User: How does a small protein grip a surface that mixes small polar side chains, positive charges and a few greasy groups? The target is an HTH arsR-type domain-containing protein, and the binder is a 78-residue minibinder.

Target sequence: MENKYQNNAKVFKALCDPNRLMIMEMLQSGERCACEILEDLQIGQSTLSHHMKILCDSGLVDSRREGKWMYYSINKEGCEAAKNLLDEITSQKESNNVGGQKCEC

Starting binder: DSKKEKALKIIDEYIELFEEDDPPLAEFFKEIRELLENGEFSPETVKEAMNEYVKENPDNSDFIEFELDYILSVYEDN

Here is the predicted structure of the unmutated complex.
């Protein structure tokens, strides 16, 4: 059972890898075939499949199958949600909770 | 056989890649590995294993279906 913190962490975990950041940049120009991504990153197919599953599970990337190849594209709604999530969790609120003063244990 | 060895390599890579991220998925690939070693690796047996797995892991159905088709094609290739 996943709570909201576990679900939200998937988004940031998906971006917390240099190869996945490079993949996201490649997808900015449009849909790409797995073969093109493999050539550019020079990684193994199993490693790419693992990266892409993480990106797809996070909602940032869509996949479609055509024959023996997978094609990937940016999920616009998922990326917008991720930007909103970051904005929400980094919003500063007034000191209506003073739990940062001192802890008496 | 070289084809069996290639399929085993792919399966072992998935086990290693997923064992921390998604232990149920890594366990599933261990089951697929046993089918291959026991000579029971076929489109029929793979589909049965997949159907049991996706009952508890429905979000992974597309990933598993694609990857098992790929592994089958490597095993049966040539």
């Amino acid at each position: 059972m996943e709570n909201k913190y576990q679900n939200n962490a998937k988004v940031f975990k998906a971006l917390c890898d240099p190869n996945r950041l490079m993949i996201m940049e490649m997808l900015q120009s449009g849909e790409r075939c797995a073969c093109e991504i493999l050539e550019d990153l020079q990684i193994g197919q199993s490693t790419l499949s693992h990266h892409m599953k993480i990106l797809c599970d996070s909602g940032l990337v869509d996949s479609r199958r055509e024959g023996k190849w997978m094609y990937y594209s940016i999920n616009k709604e998922g990326c917008e949600a991720a930007k909103n999530l970051l904005d929400e969790i980094t919003s500063q609120k007034e000191s209506n909770n003073v739990g940062g003063q001192k802890c008496e244990c | 056989d070289s084809k069996k060895e290639k399929a085993l390599k792919i399966i072992d890579e998935y086990i290693e890649l997923f064992e921390e991220d998604d232990p149920p998925l890594a366990e599933f690939f261990k089951e697929i590995r046993e089918l291959l070693e026991n000579g029971e690796f076929s489109p029929e047996t793979v589909k049965e294993a997949m159907n049991e797995y996706v009952k508890e892991n429905p979000d992974n159905s597309d990933f598993i279906e694609f990857e098992l088709d790929y592994i089958l094609s490597v095993y049966e290739d040539n």

Advisor: It has to cover that surface while giving the polar groups partners to replace their water. The binder's first and fourth helices meet a target helix bearing Ser46, Ser49, His50 and Lys53, and the fourth also reaches target strands bearing Arg65, Trp69 and Met70. All structures and binding changes here are computational predictions, not observations.

User: What does tyrosine in place of the binder's Phe18 do?

Advisor: The variant is predicted to bind more weakly. Either ring on helix 1 rests against the target's His50 and Lys53, but binder Tyr14 now loses hold of target Ser49, while new contacts form with target Arg65. The added hydroxyl may shift the helix unfavorably.

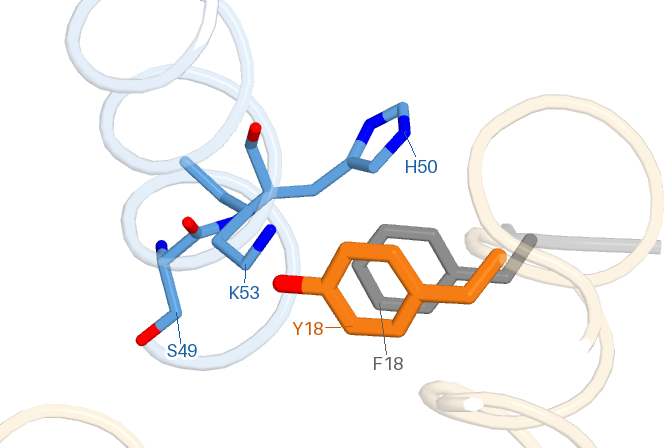
Tyrosine in place of Phe18 near target Ser49, His50 and Lys53, with the old side chain gray, the new one orange and target residues blue. Each close-up shows one of several predicted models, with close polar atoms joined by dashes; only those that persist from model to model count as bonds in the text.

User: What about aspartate in place of Phe18, leucine in place of Phe63 and aspartate in place of Phe66?

Advisor: Together they are predicted to be severely damaging. The original rings cover the target's Ser49, His50, Lys53 and strand region, and the variant has no reliable docked arrangement. Losing so much aromatic surface is a likely cause, though no single mutation can be blamed.

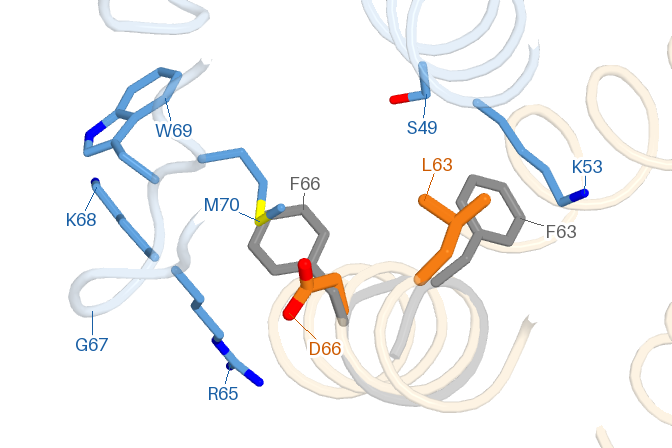
Aspartate in place of Phe66 and leucine in place of Phe63, laid onto the earlier design's pose near target Ser49, Lys53, Arg65, Trp69 and Met70.

User: And phenylalanine in place of Leu25, aspartate in place of Asn60 and glutamine in place of Glu67?

Advisor: This combination is predicted to be tolerated, without gain, so the starting design remains the incumbent. Phe25 still touches target Lys53, and Gln67 keeps the hydrogen bond to target Ser49. Asp60 turns a hydrogen bond with Lys53 into a salt bridge but approaches the target's negative Asp57, and binder Tyr14 loses its hydrogen bond. Gains and losses may cancel.

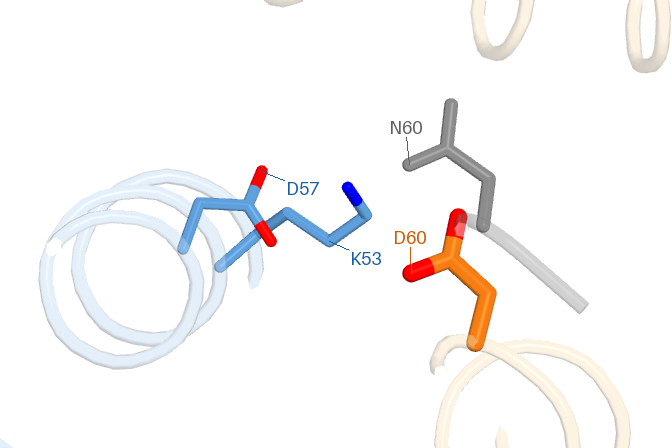
Aspartate in place of Asn60, with target Lys53 and Asp57.

User: How does aspartate in place of Leu25 fare?

Advisor: Predicted binding is about the same. This helix 2 position trades a nonpolar contact with target Lys53 for a salt bridge. Elsewhere, contacts grow around target Arg65 and recede around Ser46 and Ser49. The new charge pair may only just repay what is lost.

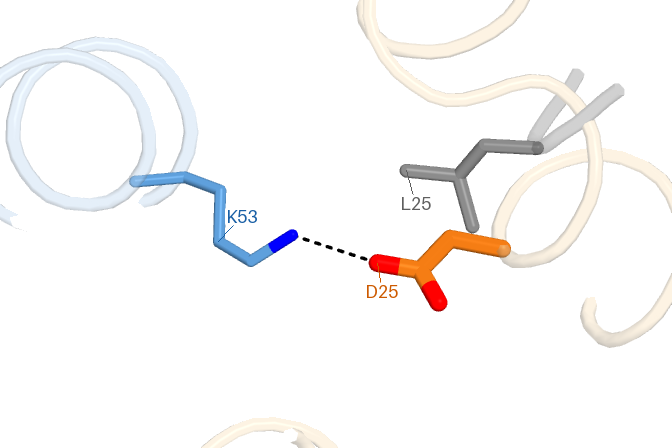
Aspartate in place of Leu25, beside target Lys53.

User: What happens with lysine in place of Phe63?

Advisor: The binder is predicted to bind far more weakly. Phe63, on helix 4, lies against the target's Ser49 and Lys53, and with lysine the complex cannot be placed with confidence. Plausibly, the mutation both removes a broad packing surface and brings a positive charge toward Lys53.

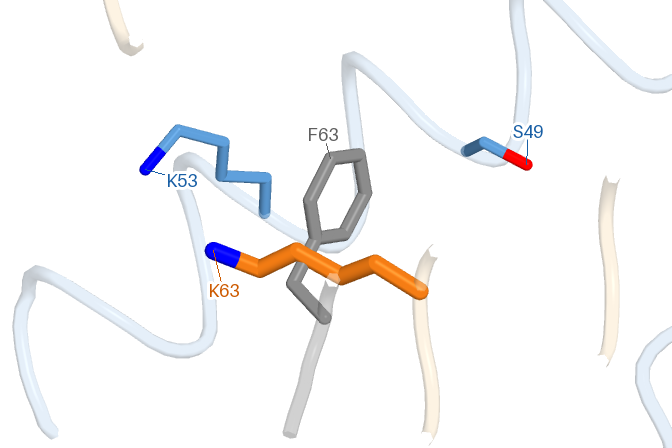
Lysine in place of Phe63, with target Ser49 and Lys53.

User: And proline in place of Phe66?

Advisor: That is predicted to be damaging. Phenylalanine spans the target's Arg65, Lys68, Trp69 and Met70, whereas proline reaches only Arg65 and Met70. The smaller footprint probably matters, and proline, lacking a backbone amide hydrogen, may also strain helix 4.

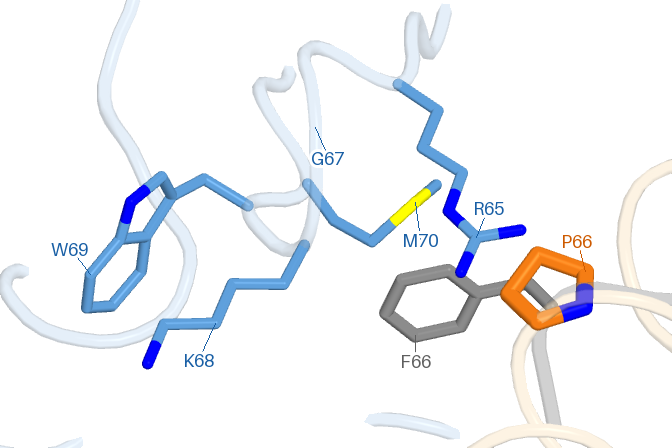
Proline in place of Phe66, facing target Arg65, Lys68, Trp69 and Met70.

User: Back on helix 1, what about asparagine in place of Glu13?

Advisor: Weaker binding is predicted. Glu13 leans on target Ser46 and hydrogen-bonds to it. Asparagine is shorter and neutral, so it may fail to make that bond, but the variant's placement is too uncertain to tell.

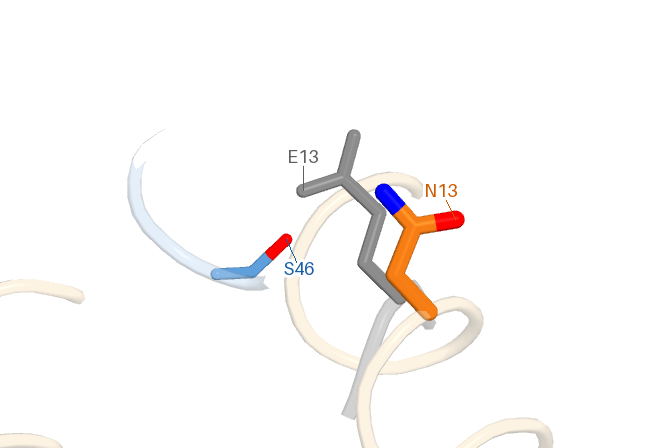
Asparagine in place of Glu13, near target Ser46.

User: The next round puts arginine in place of Glu65, serine in place of Phe66 and glutamine in place of Tyr70. What follows?

Advisor: The variant is predicted to bind more weakly. In the incumbent, Glu65 only grazes target Arg65, Phe66 covers the target's strands, and Tyr70 touches and hydrogen-bonds to target Gln45. No dependable arrangement emerges afterward. Lost rings or repulsion between arginines could each contribute, and this round cannot separate them.

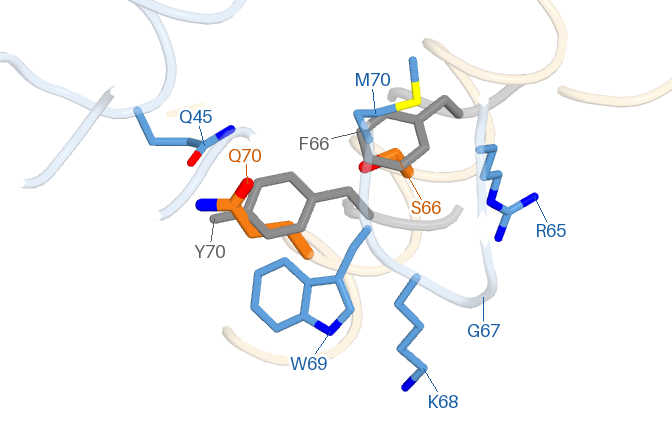
Serine in place of Phe66 and glutamine in place of Tyr70, with target Gln45, Arg65, Trp69 and Met70.

User: What does proline in place of Leu17 do?

Advisor: It is predicted to be tolerated, though it is not carried forward. Leucine touches target Ser46 and His50, and its backbone hydrogen-bonds to His50. Proline keeps only the packing against His50, and binder Glu13 and Tyr14 also lose contacts. A new salt bridge from binder Glu65 to target Arg65 may compensate, but the contacts do not fully explain why a helical proline costs so little.

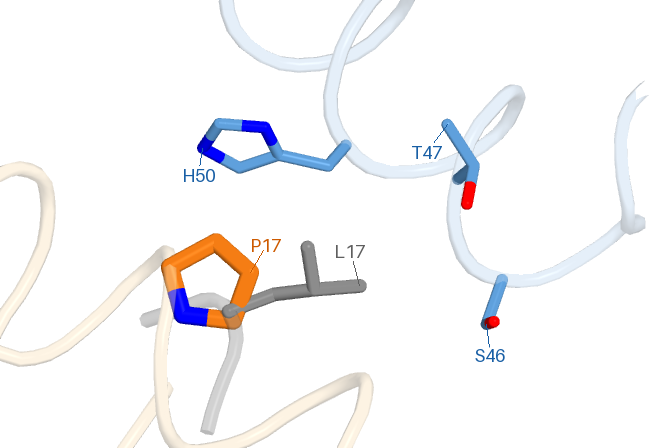
Proline in place of Leu17, near target Ser46, Thr47 and His50.

User: And phenylalanine in place of Tyr14?

Advisor: This design is predicted to bind much more tightly and becomes the incumbent. The helix 1 ring still sits against target Ser46 and Ser49, while the hydrogen bond to Ser49 disappears with the hydroxyl. No new contact explains the gain. One inference is that stripping water from the hydroxyl costs more than its hydrogen bond returns, so a plain ring suits even this polar patch.

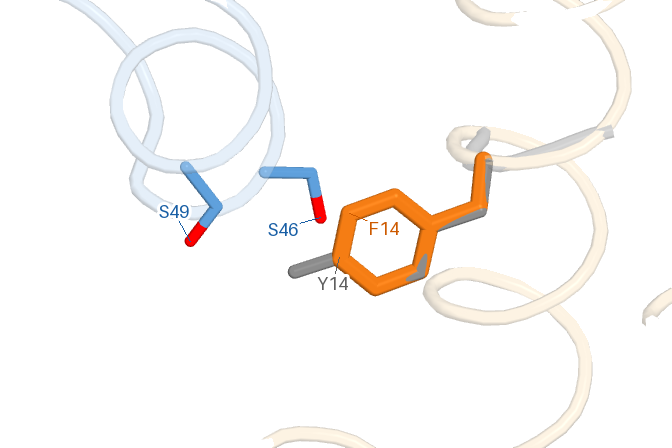
Phenylalanine in place of Tyr14, against target Ser46 and Ser49.

User: On that incumbent, what about arginine in place of Tyr70?

Advisor: Predicted binding is essentially unchanged, and tyrosine stays. Arginine still lies along target Gln45, but its hydrogen bond goes to target Ser46 instead. That looks like an even exchange of polar partners.

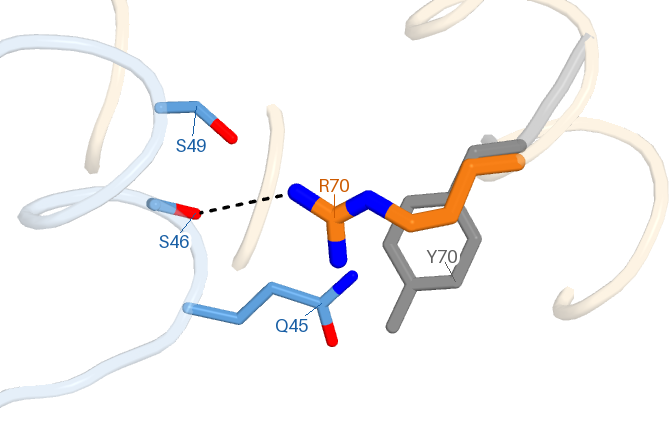
Arginine in place of Tyr70, with target Gln45, Ser46 and Ser49.

User: What comes of glutamate in place of Phe66?

Advisor: It is predicted to be highly damaging. The ring's contacts with the target's strands give way to no trustworthy binding geometry. Although target Arg65 and Lys68 are positive, their long hydrocarbon stems, together with Trp69 and Met70, seem to favor a broad nonpolar partner over an opposite charge. That also fits the proline result.

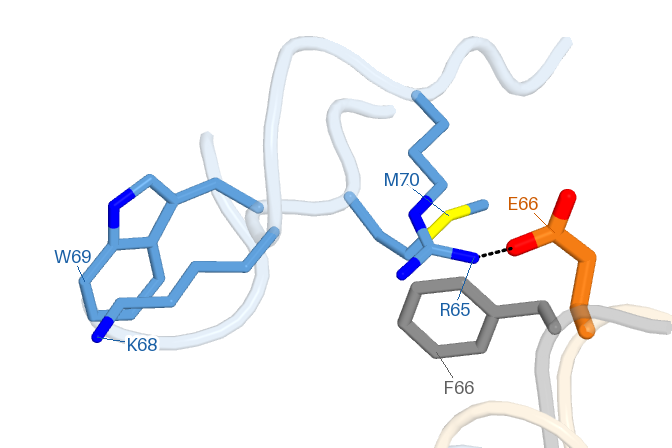
Glutamate in place of Phe66, near target Arg65, Lys68, Trp69 and Met70.

User: How about glutamate in place of Asn51, isoleucine in place of Asp62 and arginine in place of Tyr70?

Advisor: Tighter binding is predicted, and all three pass into the new incumbent. Position 51, on helix 3, makes no lasting target contact either way. Ile62, on helix 4, reaches target Met70, where aspartate has no stable partner, and Arg70 again bonds to target Ser46. Since arginine alone is neutral, the nonpolar contact with methionine is an attractive explanation, but isoleucine is not tested by itself.

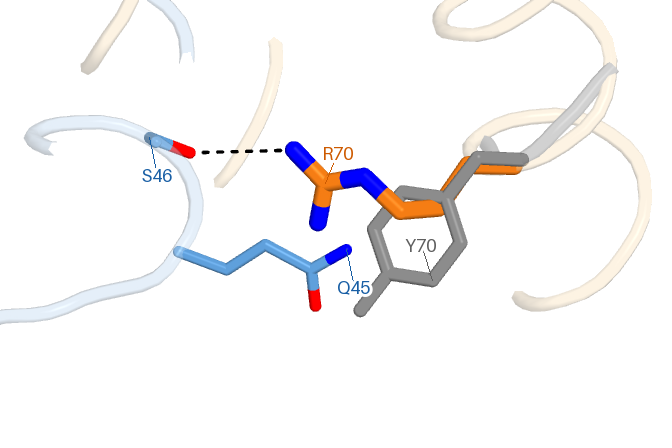
Arginine in place of Tyr70, beside target Gln45 and Ser46.

User: What does arginine in place of Asp21 do?

Advisor: The result is predicted to bind far more weakly. Asp21, on helix 1, hydrogen-bonds to target His50. Arginine gives up that bond and touches target Ile54, but it comes close to the target's positive Arg20. The backbone bond from binder Leu17 to His50 also goes. Repulsion and the loss of histidine's partners probably outweigh the new packing.

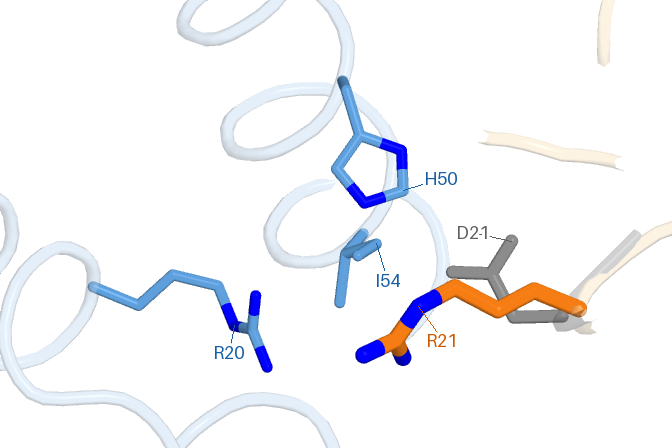
Arginine in place of Asp21, with target Arg20, His50 and Ile54.

User: And asparagine in place of Glu51, restoring the original residue?

Advisor: The reversal is predicted to be tolerated, with no advantage, so Glu51 remains. Neither side chain steadily engages the target. This suggests that the earlier gain comes from Ile62, alone or together with Arg70.

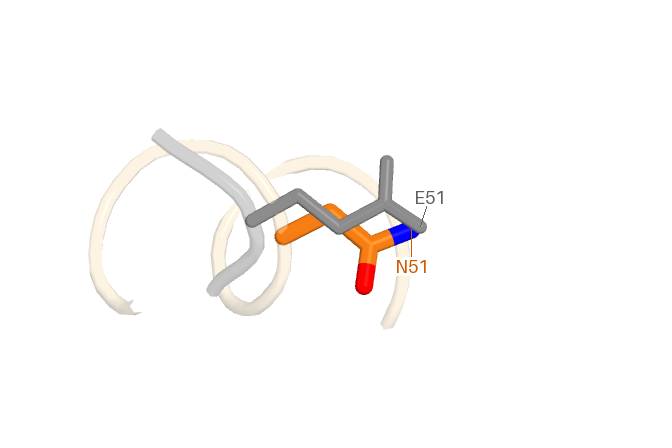
Asparagine in place of Glu51, with no target residue near enough to draw.

User: What about aspartate in place of Asn60 on its own?

Advisor: It is predicted to be advantageous and is kept. On helix 4, asparagine's hydrogen bond to target Lys53 becomes a salt bridge with added packing. That apparently outweighs the nearby negative charge of target Asp57 and the lost contact between binder Leu25 and Lys53. The earlier neutral combination contains the same mutation, so its companions or the different background may mask the benefit there.

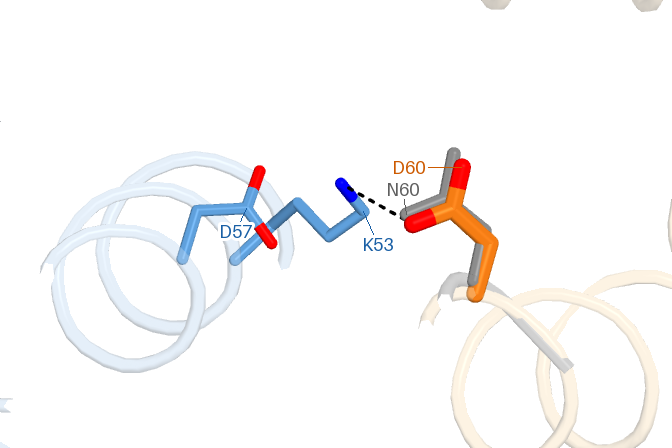
Aspartate in place of Asn60, near target Lys53 and Asp57.

User: Which design comes out best overall?

Advisor: The present incumbent, which is predicted to bind much more tightly than the start, with a confidently modelled interface. It carries phenylalanine in place of Tyr14, glutamate in place of Asn51, aspartate in place of Asn60, isoleucine in place of Asp62 and arginine in place of Tyr70.

Final binder: DSKKEKALKIIDEFIELFEEDDPPLAEFFKEIRELLENGEFSPETVKEAMEEYVKENPDDSIFIEFELDRILSVYEDN

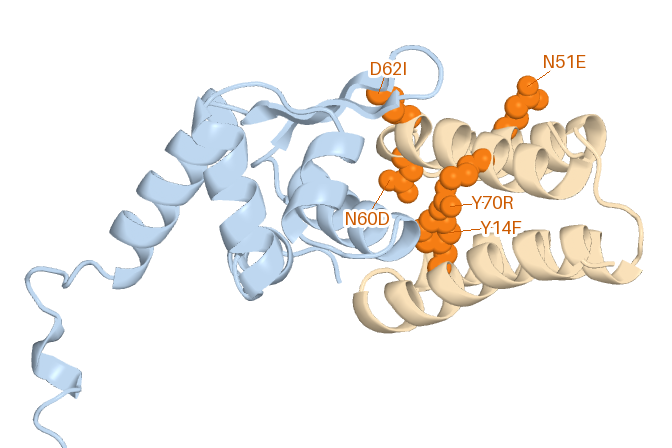
The whole final complex, with the target pale blue, the binder pale orange and side chains that differ from the start as orange spheres.

User: What does this target want from a binder?

Advisor: The predictions favor plain aromatic rings at the center: binder Phe14, Phe18 and Phe63 against the target helix from Ser46 to Lys53, and Phe66 across the target's strands. Nonpolar Ile62 probably extends that patch over target Met70.

Around the rings, they favor acidic side chains with specific partners: Glu13 for target Ser46, Asp21 for target His50 and Asp60 for target Lys53. Binder Asp22 and Asp69 also pair with target Lys53 and Arg65, respectively, though neither is varied. Binder positions 17, 25, 51 and 70 appear more forgiving.

The predictions argue against ring hydroxyls at binder positions 14 and 18, positive charge at 21 or 63, a shorter neutral side chain at 13, and giving up the ring at 66, even for a charge that looks complementary.